# Fitting a nanobody to a bacterial sigma factor

A protein surface that mixes oily and charged side chains poses a double problem: a binder must cover the nonpolar patches without stranding the charges beside them. The target here, an RNA polymerase sigma factor from Alicyclobacillus, offered such a surface, built mostly from helices.

Target sequence: MDISMDAATATEHLFEQYKHEVYRYARYALGSSSEAEDVVQEVFIKVLRNWERFRGDSSPKTWLWTIVRSCIADRGRKRKRQRVEVEMNDNLDGYGSYHDTGTLEMEDSLRRLPQAHREVIVLRILQDWSVADTAQILDWSESKVKTTLHRAVTTLRKQMEDEEGRGSVHGLREH

Starting nanobody sequence: QVQLQESGGGLVQPGGSLRLSCAASGTDSPIEFMGWYRQAPGKERELVASISDVGFTLYAESVEGRFTISRDNVKNTLYLQMNSLKPEDTAMYYCRDVETDSWGQGTQVTVSS

Structure prediction before any mutation:
């Protein structure tokens, strides 16, 4: 991608290339399909507004993800201040609340983690970012990235073990 | 230094099945997290599935219900059972040790009529 493109052309290029990946990251991080759609829109508005300030110090993809993370952090702060509780009806599509069985259990377990734990799992595992790039995106040290991922996985594993025990799930698991 | 070697790729028809294997060497302890990733020409590499040393799994939505990841901690070997293969599953498939960010060289899967 040529960083000398004008902002409109660069924004269109990044949108067409990354819109689905940005949506998936936001969906996992926020646990809501509707909020993830809003984040995609906010991200690419910010790309358009800030492209001319991009110096090429990192790849355009890495720079894009710093904007994605910023939008998600802003939304997390708004949720905390507003204490918005979504009024559920039977068909509410909150993150992982009603999908097929396999998808529901994994997405629901991720939703129960602190947002930082969800984000590091998505970046390091789902999207295979390196430790160095993840540190840049989250504005963490590399040591914090490694430690937090370990803790996030341990917490998630424990949550899934507790759910299996409480749910009396005993069926044969194919391995 | 962990070394990873994939095998089991090939040419299959739509609807067919393949089983990929990844042998890990260079360590005596179980690798904490391993995963399968794939990259089609001109596309970004993406997660297919990952599994921890205690069996916790994550799957990409595009493969859920069709692919099954598993591992043998004694052999330090990772597997991917791929059923109901589609042309869009055509890619180079890579094995990864997540913690060390070590990658195998890949095995080609081609799904075409």
């Amino acid at each position: 991608m040529d960083i000398s493109m004008d902002a409109a052309t660069a924004t269109e290029h990044l949108f067409e290339q990354y819109k689905h990946e940005v949506y998936r990251y936001a969906r996992y991080a926020l646990g809501s399909s509707s909020e993830a759609e809003d984040v995609v829109q906010e991200v690419f508005i910010k790309v358009l507004r800030n492209w001319e300030r991009f110096r090429g110090d990192s790849s355009p993809k890495t720079w894009l993800w710093t904007i994605v993370r910023s939008c998600i952090a802003d939304r997390g702060r708004k949720r905390k201040r507003q204490r918005v509780e979504v009024e559920m009806n039977d068909n509410l599509d909150g993150y992982g609340s009603y999908h097929d069985t396999g998808t529901l259990e994994m997405e629901d377990s991720l939703r129960r983690l602190p947002q930082a734990h969800r984000e590091v799992i998505v970046l390091r595992i789902l999207q295979d970012w390196s430790v160095a790039d993840t540190a840049q995106i989250l504005d963490w040290s590399e040591s914090k990235v490694k430690t937090t991922l370990h803790r996030a996985v341990t917490t998630l594993r424990k949550q899934m073990e507790d759910e299996e025990g409480r749910g009396s799930v005993h069926g044969l698991r194919e391995h | 230094q962990v070394q990873l070697q994939e095998s089991g790729g090939g040419l299959v028809q739509p609807g067919g099945s393949l089983r990929l294997s990844c042998a890990a060497s260079g360590t005596d302890s179980p690798i904490e997290f391993m995963g399968w990733y794939r990259q089609a020409p001109g596309k970004e590499r993406e997660l297919v599935a990952s599994i921890s040393d205690v069996g916790f799994t994550l799957y990409a939505e595009s493969v859920e219900g069709r692919f099954t990841i598993s591992r043998d901690n004694v052999k330090n070997t990772l597997y991917l059972q791929m059923n109901s293969l589609k042309p869009e599953d055509t890619a180079m498939y890579y094995c990864r040790d997540v913690e060390t960010d070590s990658w195998g060289q890949g095995t080609q899967v081609t799904v075409s009529s």

All structures and outcomes below were computed, and none was confirmed by experiment. Residues are numbered sequentially along each chain, not by an antibody scheme.

In the starting model, the binder's CDR1 and CDR2 loops lay against a helix bearing target H150, V153, L156, R157 and M160, while CDR3 and the framework met target R124, I125, L126 and D128. Each candidate carried mutations in the binder and was compared with the reference, the best design up to that point. Mutations were carried forward only when a candidate became the reference.

## 1. Y59→I, R96→N and D101→Y

Binder Y59 grazed target M106, and D101 grazed target S130. R96, in CDR3, hydrogen-bonded to the backbone of target R124, close to that residue's positive charge, and rested against target D128.

Together, the mutations were a large predicted loss for binding. No reliable bound arrangement emerged, and the damage could not be assigned to any one change.

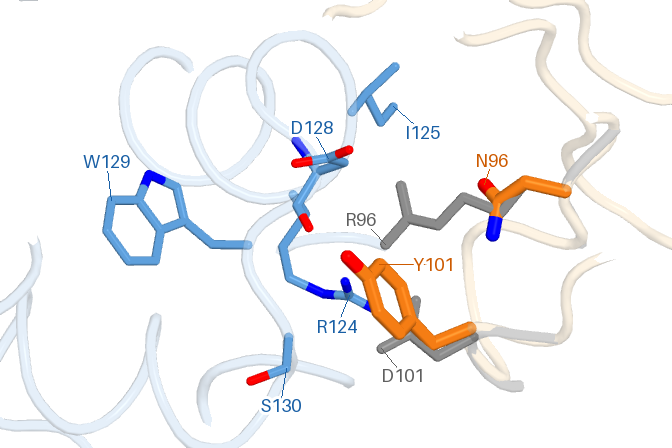
D101→Y and R96→N overlaid on the reference pose near target R124, D128 and S130, with old side chains gray, new ones orange and target residues blue. These views use one predicted model apiece and draw its polar contacts as dashes; the text follows the consensus of the predictions, so the two can differ.

## 2. R96→K

Lysine kept the charge of R96, which sat between target R124 and D128, but gave up its branched hydrogen-bonding tip.

This mutation left predicted affinity about unchanged, and arginine was retained. K96 lost the backbone hydrogen bond but formed a salt bridge with target D128. As the pose shifted, binder R45 lost its own bridge to D128, while binder D53 gained one to target R157. The exchanges apparently balanced.

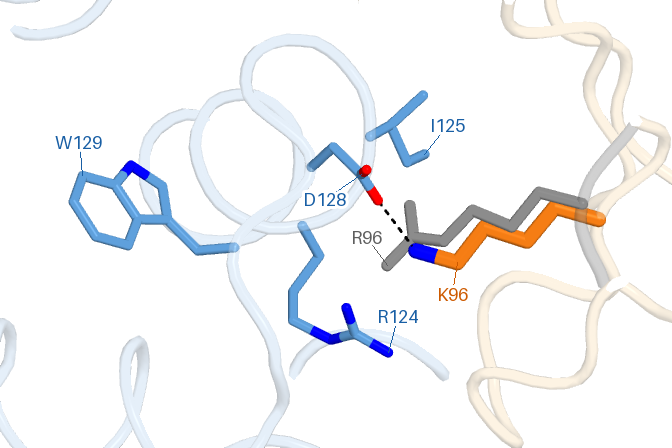
R96→K beside target R124 and D128.

## 3. R96→L

Leucine put a short hydrocarbon where R96 had reached the target's R124 backbone and D128.

With it, predicted affinity fell steeply, and the complex could not be modelled with confidence. Any relief from repulsion by R124 seemed to matter less than having a positive group near D128.

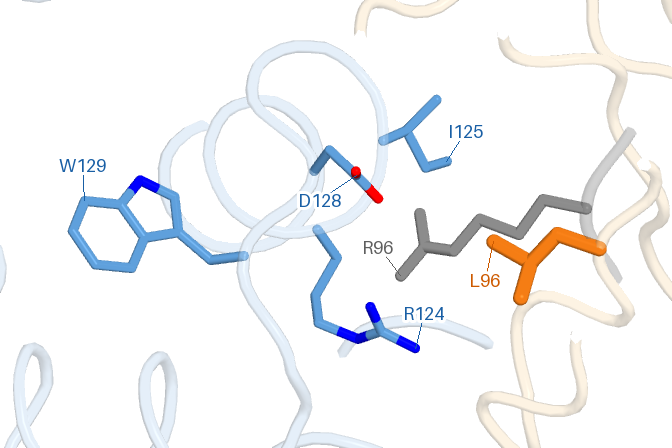
R96→L near target R124, I125 and D128.

## 4. R96→H

Histidine offered a polar ring in place of the arginine that contacted target R124 and D128.

The variant showed greatly reduced binding in the prediction, with no dependable pose. Histidine is shorter than arginine or lysine and mostly uncharged at neutral pH, so the position probably needed reach and charge, not just polarity.

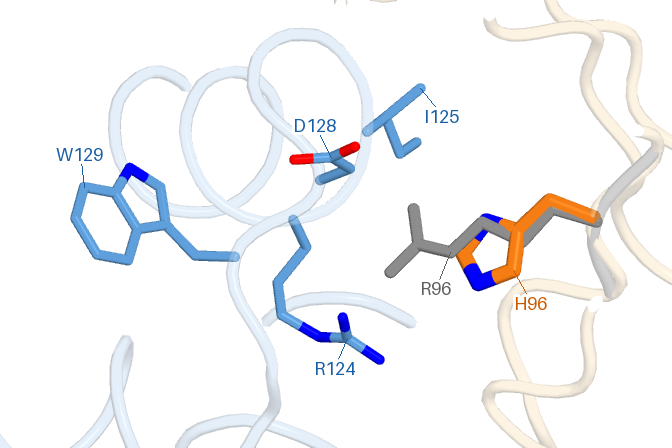
R96→H overlaid on the reference pose beside target R124 and D128.

## 5. D101→Q

Binder D101, in CDR3, only brushed target S130. Glutamine lengthened the side chain and removed its charge.

The mutation was a heavy loss for predicted binding, leaving the nanobody without a clear placement. So faint a contact did not explain the result; the aspartate may have helped hold CDR3 in shape.

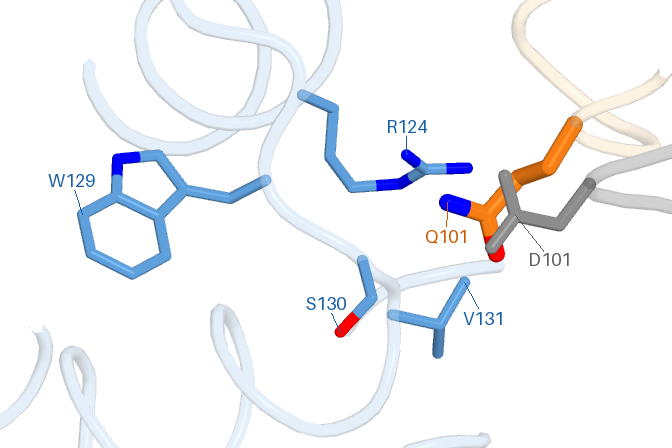
D101→Q near target R124, W129 and S130.

## 6. V98→W

Binder V98 hydrogen-bonded to target R124 through its backbone. Tryptophan added a bulky double ring at that point.

Introducing it sharply decreased predicted affinity, and no trustworthy complex was obtained. A backbone bond needs close approach, which the ring may have made harder.

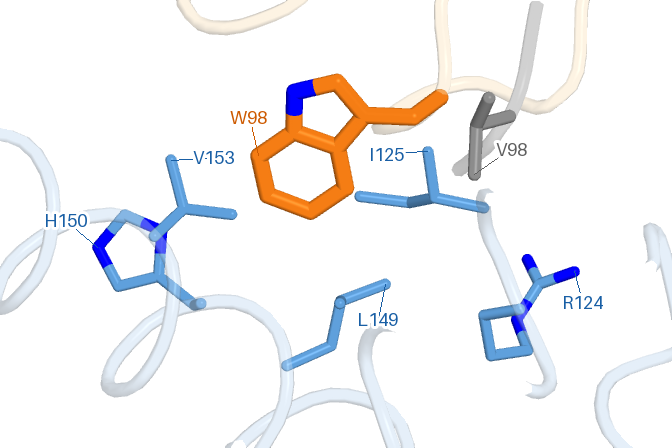
V98→W among target R124, I125, L149 and V153.

## 7. L58→S, R96→K and D101→P

Binder L58, in CDR2, nestled against target M106 and I125. R96 contacted target R124 and D128, and D101 skimmed target S130.

With all three replaced, predicted affinity dropped a long way and the pose became uncertain. Since R96→K alone had been tolerated, suspicion fell on the loss of leucine's oily surface, the proline in CDR3, or both.

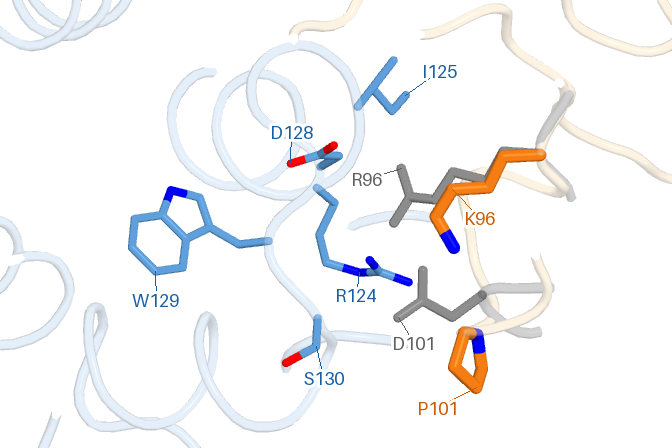
R96→K and D101→P overlaid on the reference pose near target R124, D128 and S130.

## 8. S50→K, V98→W and E99→Y

Binder S50 had marginal contact with target I125, as did E99 with target R124. V98 made its backbone hydrogen bond to R124.

This variant showed plainly reduced predicted binding, though it did adopt a pose, shifted from that of the reference. K50 hydrogen-bonded to the backbone of target I125, and Y99 lay against target K146. W98 kept the backbone bond, leaned on R124 and hydrogen-bonded to target D128.

Elsewhere, binder Y37 switched from the I125 backbone to D128, R96 took over R45's salt bridge, and L47 left target L126. Tryptophan could thus be accommodated in this company, but the new contacts apparently did not repay the rearrangement.

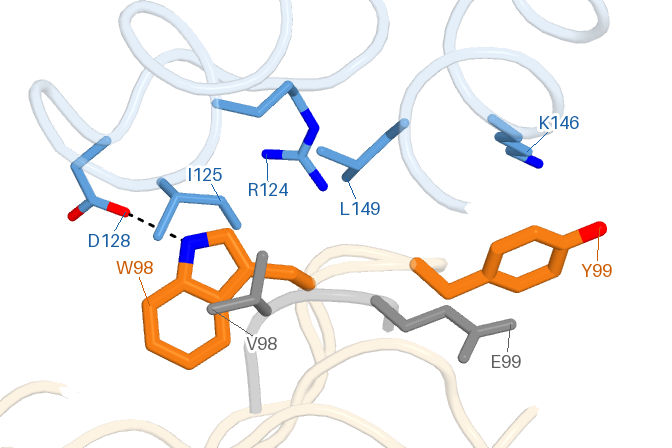
V98→W and E99→Y near target R124, D128 and K146.

## 9. D101→T

Threonine, small and uncharged, replaced the aspartate at the edge of target S130.

The mutation was a major predicted loss for binding, with no settled pose. A shorter polar residue had fared like the longer glutamine, suggesting that the carboxylate itself mattered, although the target contacts did not show why.

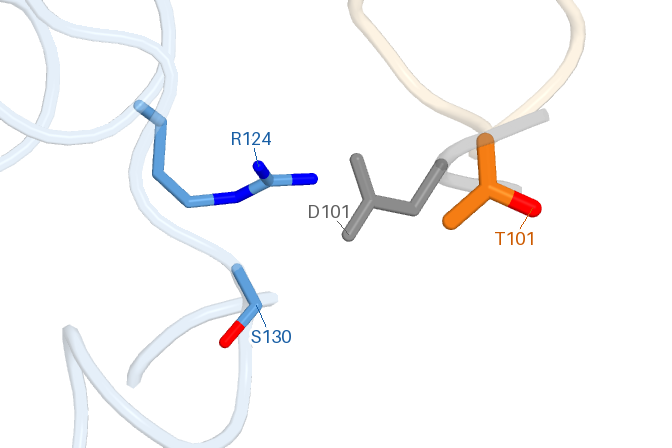
D101→T near target R124 and S130.

## 10. F33→L, L58→W and R96→P

Binder F33, in CDR1, rested on target V153, L58 on target M106 and I125, and R96 on target D128 while bonding to the R124 backbone.

These mutations greatly decreased predicted affinity, and no convincing complex formed. Losing the charge at 96 might have been enough, so little could be concluded about the other two positions.

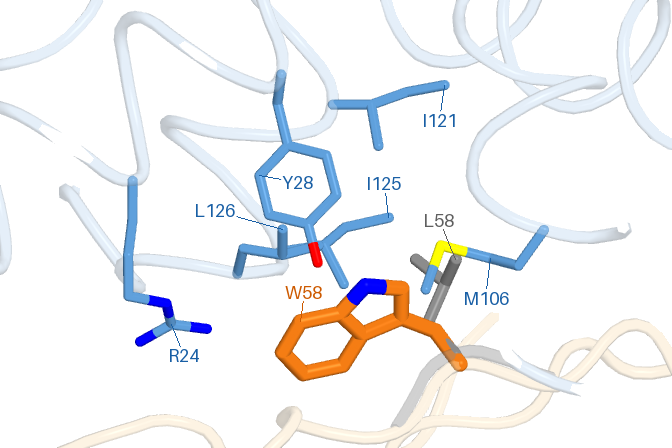
L58→W overlaid on the reference pose near target M106, I125 and L126.

## 11. L58→R

Arginine brought a charge to the spot where L58 covered target M106 and I125.

Predicted affinity fell severely, and the binder could not be placed reliably. Those nonpolar neighbors probably offered nothing to replace the water that a charged group sheds on burial.

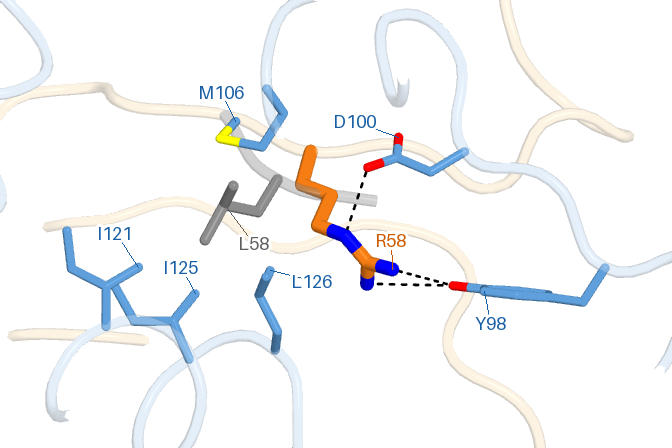
L58→R beside target M106, I125 and L126.

## 12. E99→M

Binder E99, in CDR3, made only glancing contact with target R124. Methionine was similar in length but nonpolar.

The variant showed improved predicted binding and became the reference. The pose shifted, and M99 settled against target L149 and H150. A flexible, oily chain likely suited this helix face better than a carboxylate that had formed no salt bridge with the target.

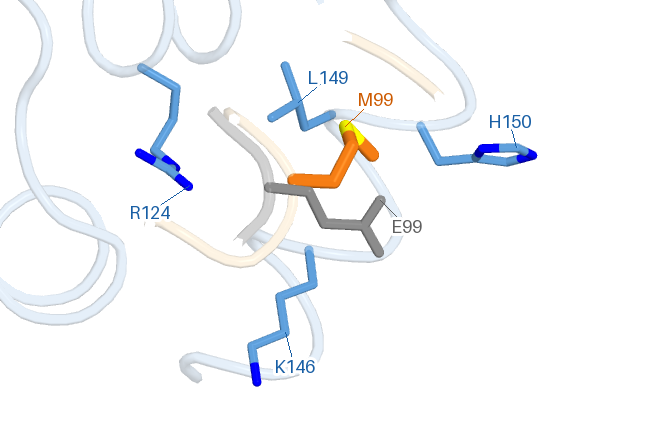
E99→M near target R124, L149 and H150.

## 13. F33→W, V54→F and T100→S

In the new reference, binder F33 touched target I125 and V153, V54 leaned on target R157, and T100 had no lasting target contact.

The combination was a predicted gain for binding and became the reference. W33 additionally reached target L156, and F54 spread across target L156, R157 and M160, while S100 still made no steady contact. In the shifted pose, binder F56 gained target M106, L58 gained target L126, and R96 replaced R45 in the salt bridge to target D128. Binder Y37 and E44 lost hydrogen bonds to target I125 and Y18, respectively.

Broader nonpolar coverage was a plausible cause, but no single mutation could be credited.

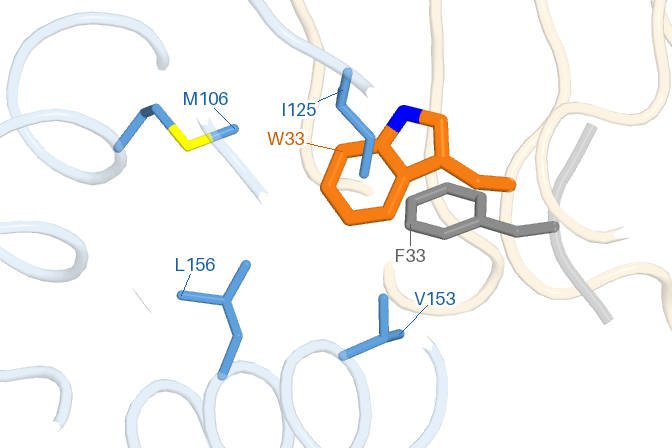
F33→W among target M106, I125, V153 and L156.

## 14. E32→V

Binder E32, in CDR1, hydrogen-bonded to target H150 and, in this reference, formed a salt bridge with target R157.

Introducing valine left predicted affinity essentially unchanged, so glutamate stayed. V32 merely brushed target V153 and R157. The pose moved, restoring the bond from binder Y37 to target I125 and the contact of L47 with target L126, and handing the D128 bridge back to R45. These changes may have compensated, or E32's polar bonds may have been worth little in competition with water.

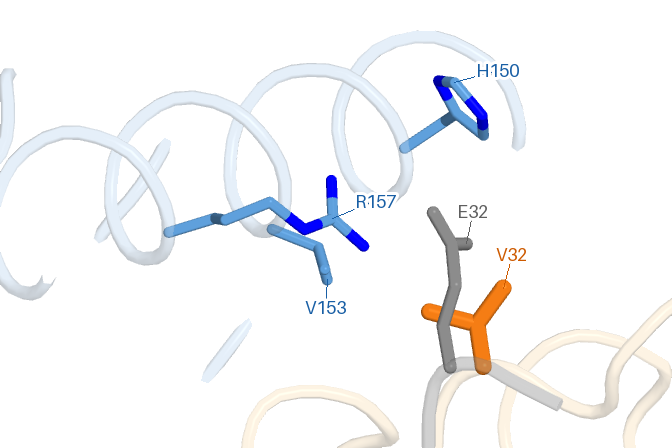
E32→V near target H150, V153 and R157.

## 15. W33→F

Binder W33 contacted target I125, V153 and L156. This mutation restored the original phenylalanine, keeping F54, M99 and S100.

Predicted affinity rose, and the candidate became the reference. F33 held I125 and V153 but gave up L156. As the pose shifted, binder Y37 and E44 regained their hydrogen bonds to the target's I125 backbone and Y18. The salt bridges of binder E32 and R96 lapsed, F56 left target M106, and E44 drew near the like-charged target E21.

The smaller ring may have let the framework seat better. Candidate 13 had apparently gained despite its tryptophan, leaving V54→F the likelier contributor, although it was never separated from T100→S.

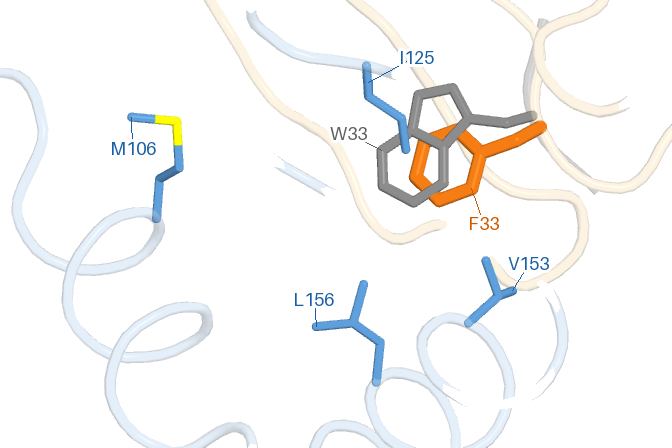
W33→F beside target I125, V153 and L156.

## 16. V98→I

Binder V98 now touched target I125 as well as making its backbone bond to target R124. Isoleucine added a single carbon.

The variant showed much weaker predicted binding. I98 kept both contacts, so they did not explain the drop. However, the pose shifted: binder R96 gained a salt bridge to target D128, while E44 lost its links to target Y18 and K61. As with tryptophan, extra bulk here may have nudged the whole binder out of position.

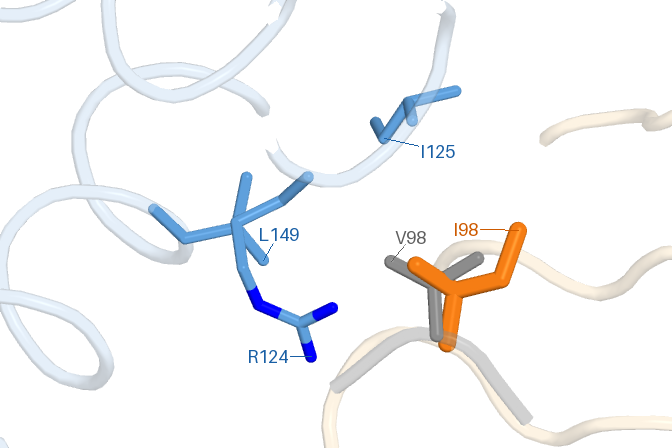
V98→I near target R124, I125 and L149.

## 17. S52→T

Binder S52, in CDR2, had no persistent contact with the target. Threonine kept its hydroxyl and added a methyl group.

The mutation was predicted to be roughly binding-neutral and was not carried forward. T52 likewise stayed clear of the target, which probably explained the tolerance. Binder L58 lost contact with target L126 at no evident cost.

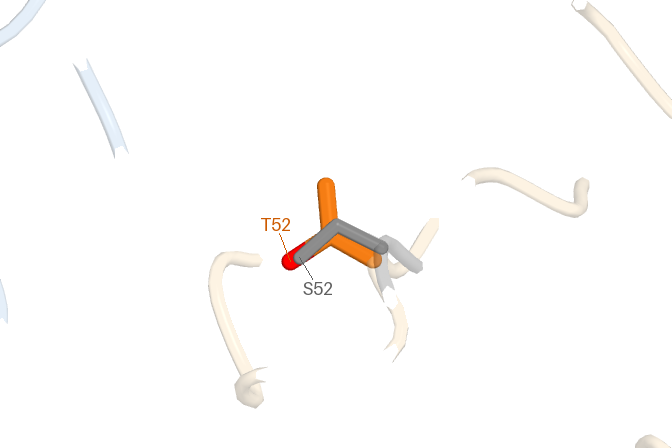
S52→T, with no target residue close enough to be drawn.

## 18. F56→V

The ring of binder F56, in CDR2, lay across target S109, L156 and M160. Valine was also nonpolar but much smaller.

Introducing it greatly decreased predicted affinity. V56 touched target M106 and M160 but reached neither S109 nor L156, and binder F54 slipped off target V153. A renewed salt bridge between binder E32 and target R157 did not make up the difference. The patch apparently needed a broad side chain to cover it.

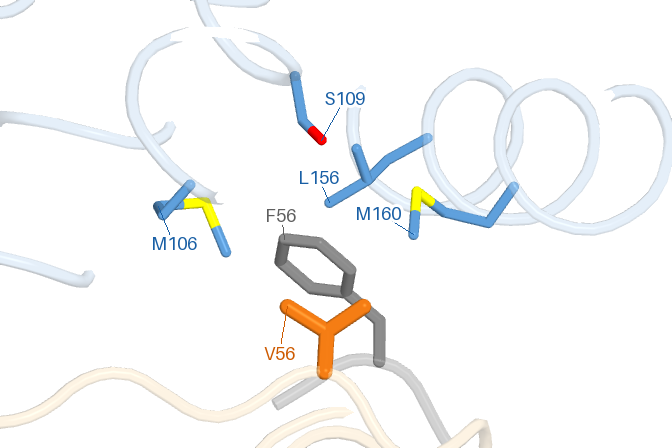
F56→V among target M106, S109, L156 and M160.

## What this target wants from a binder

The best design was candidate 15, carrying V54→F, E99→M and T100→S. It was predicted to bind far better than the starting nanobody, though its modelled interface was only moderately confident.

Final sequence: QVQLQESGGGLVQPGGSLRLSCAASGTDSPIEFMGWYRQAPGKERELVASISDFGFTLYAESVEGRFTISRDNVKNTLYLQMNSLKPEDTAMYYCRDVMSDSWGQGTQVTVSS

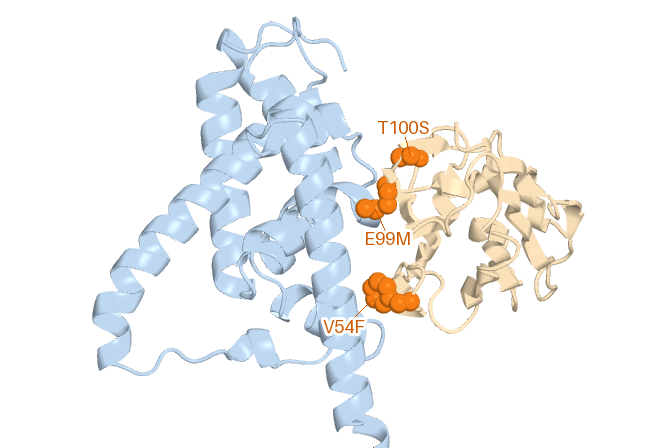
The final complex, with the target pale blue, the binder pale orange and side chains that differ from the start shown as orange spheres.

The predictions favored well-fitted nonpolar coverage. Binder F54 and F56 covered the area around target L156 and M160, M99 lay along target L149, H150 and V153, and L58 met target M106 and L126. At binder position 33, against target I125 and V153, phenylalanine did better than tryptophan despite touching less.

Around target R124 and D128, the predictions favored a long positive side chain at binder 96, arginine or lysine, and a compact valine at 98. They also favored keeping aspartate at 101, for reasons its contacts did not reveal. Framework Y37, E44 and R45 supplied polar links but were never mutated, while positions 32 and 52 each tolerated the one change tried.

The changes to avoid, by these predictions, were removing the charge at binder 96 or 101, adding a charge at 58, enlarging 98 and shrinking the ring at 56.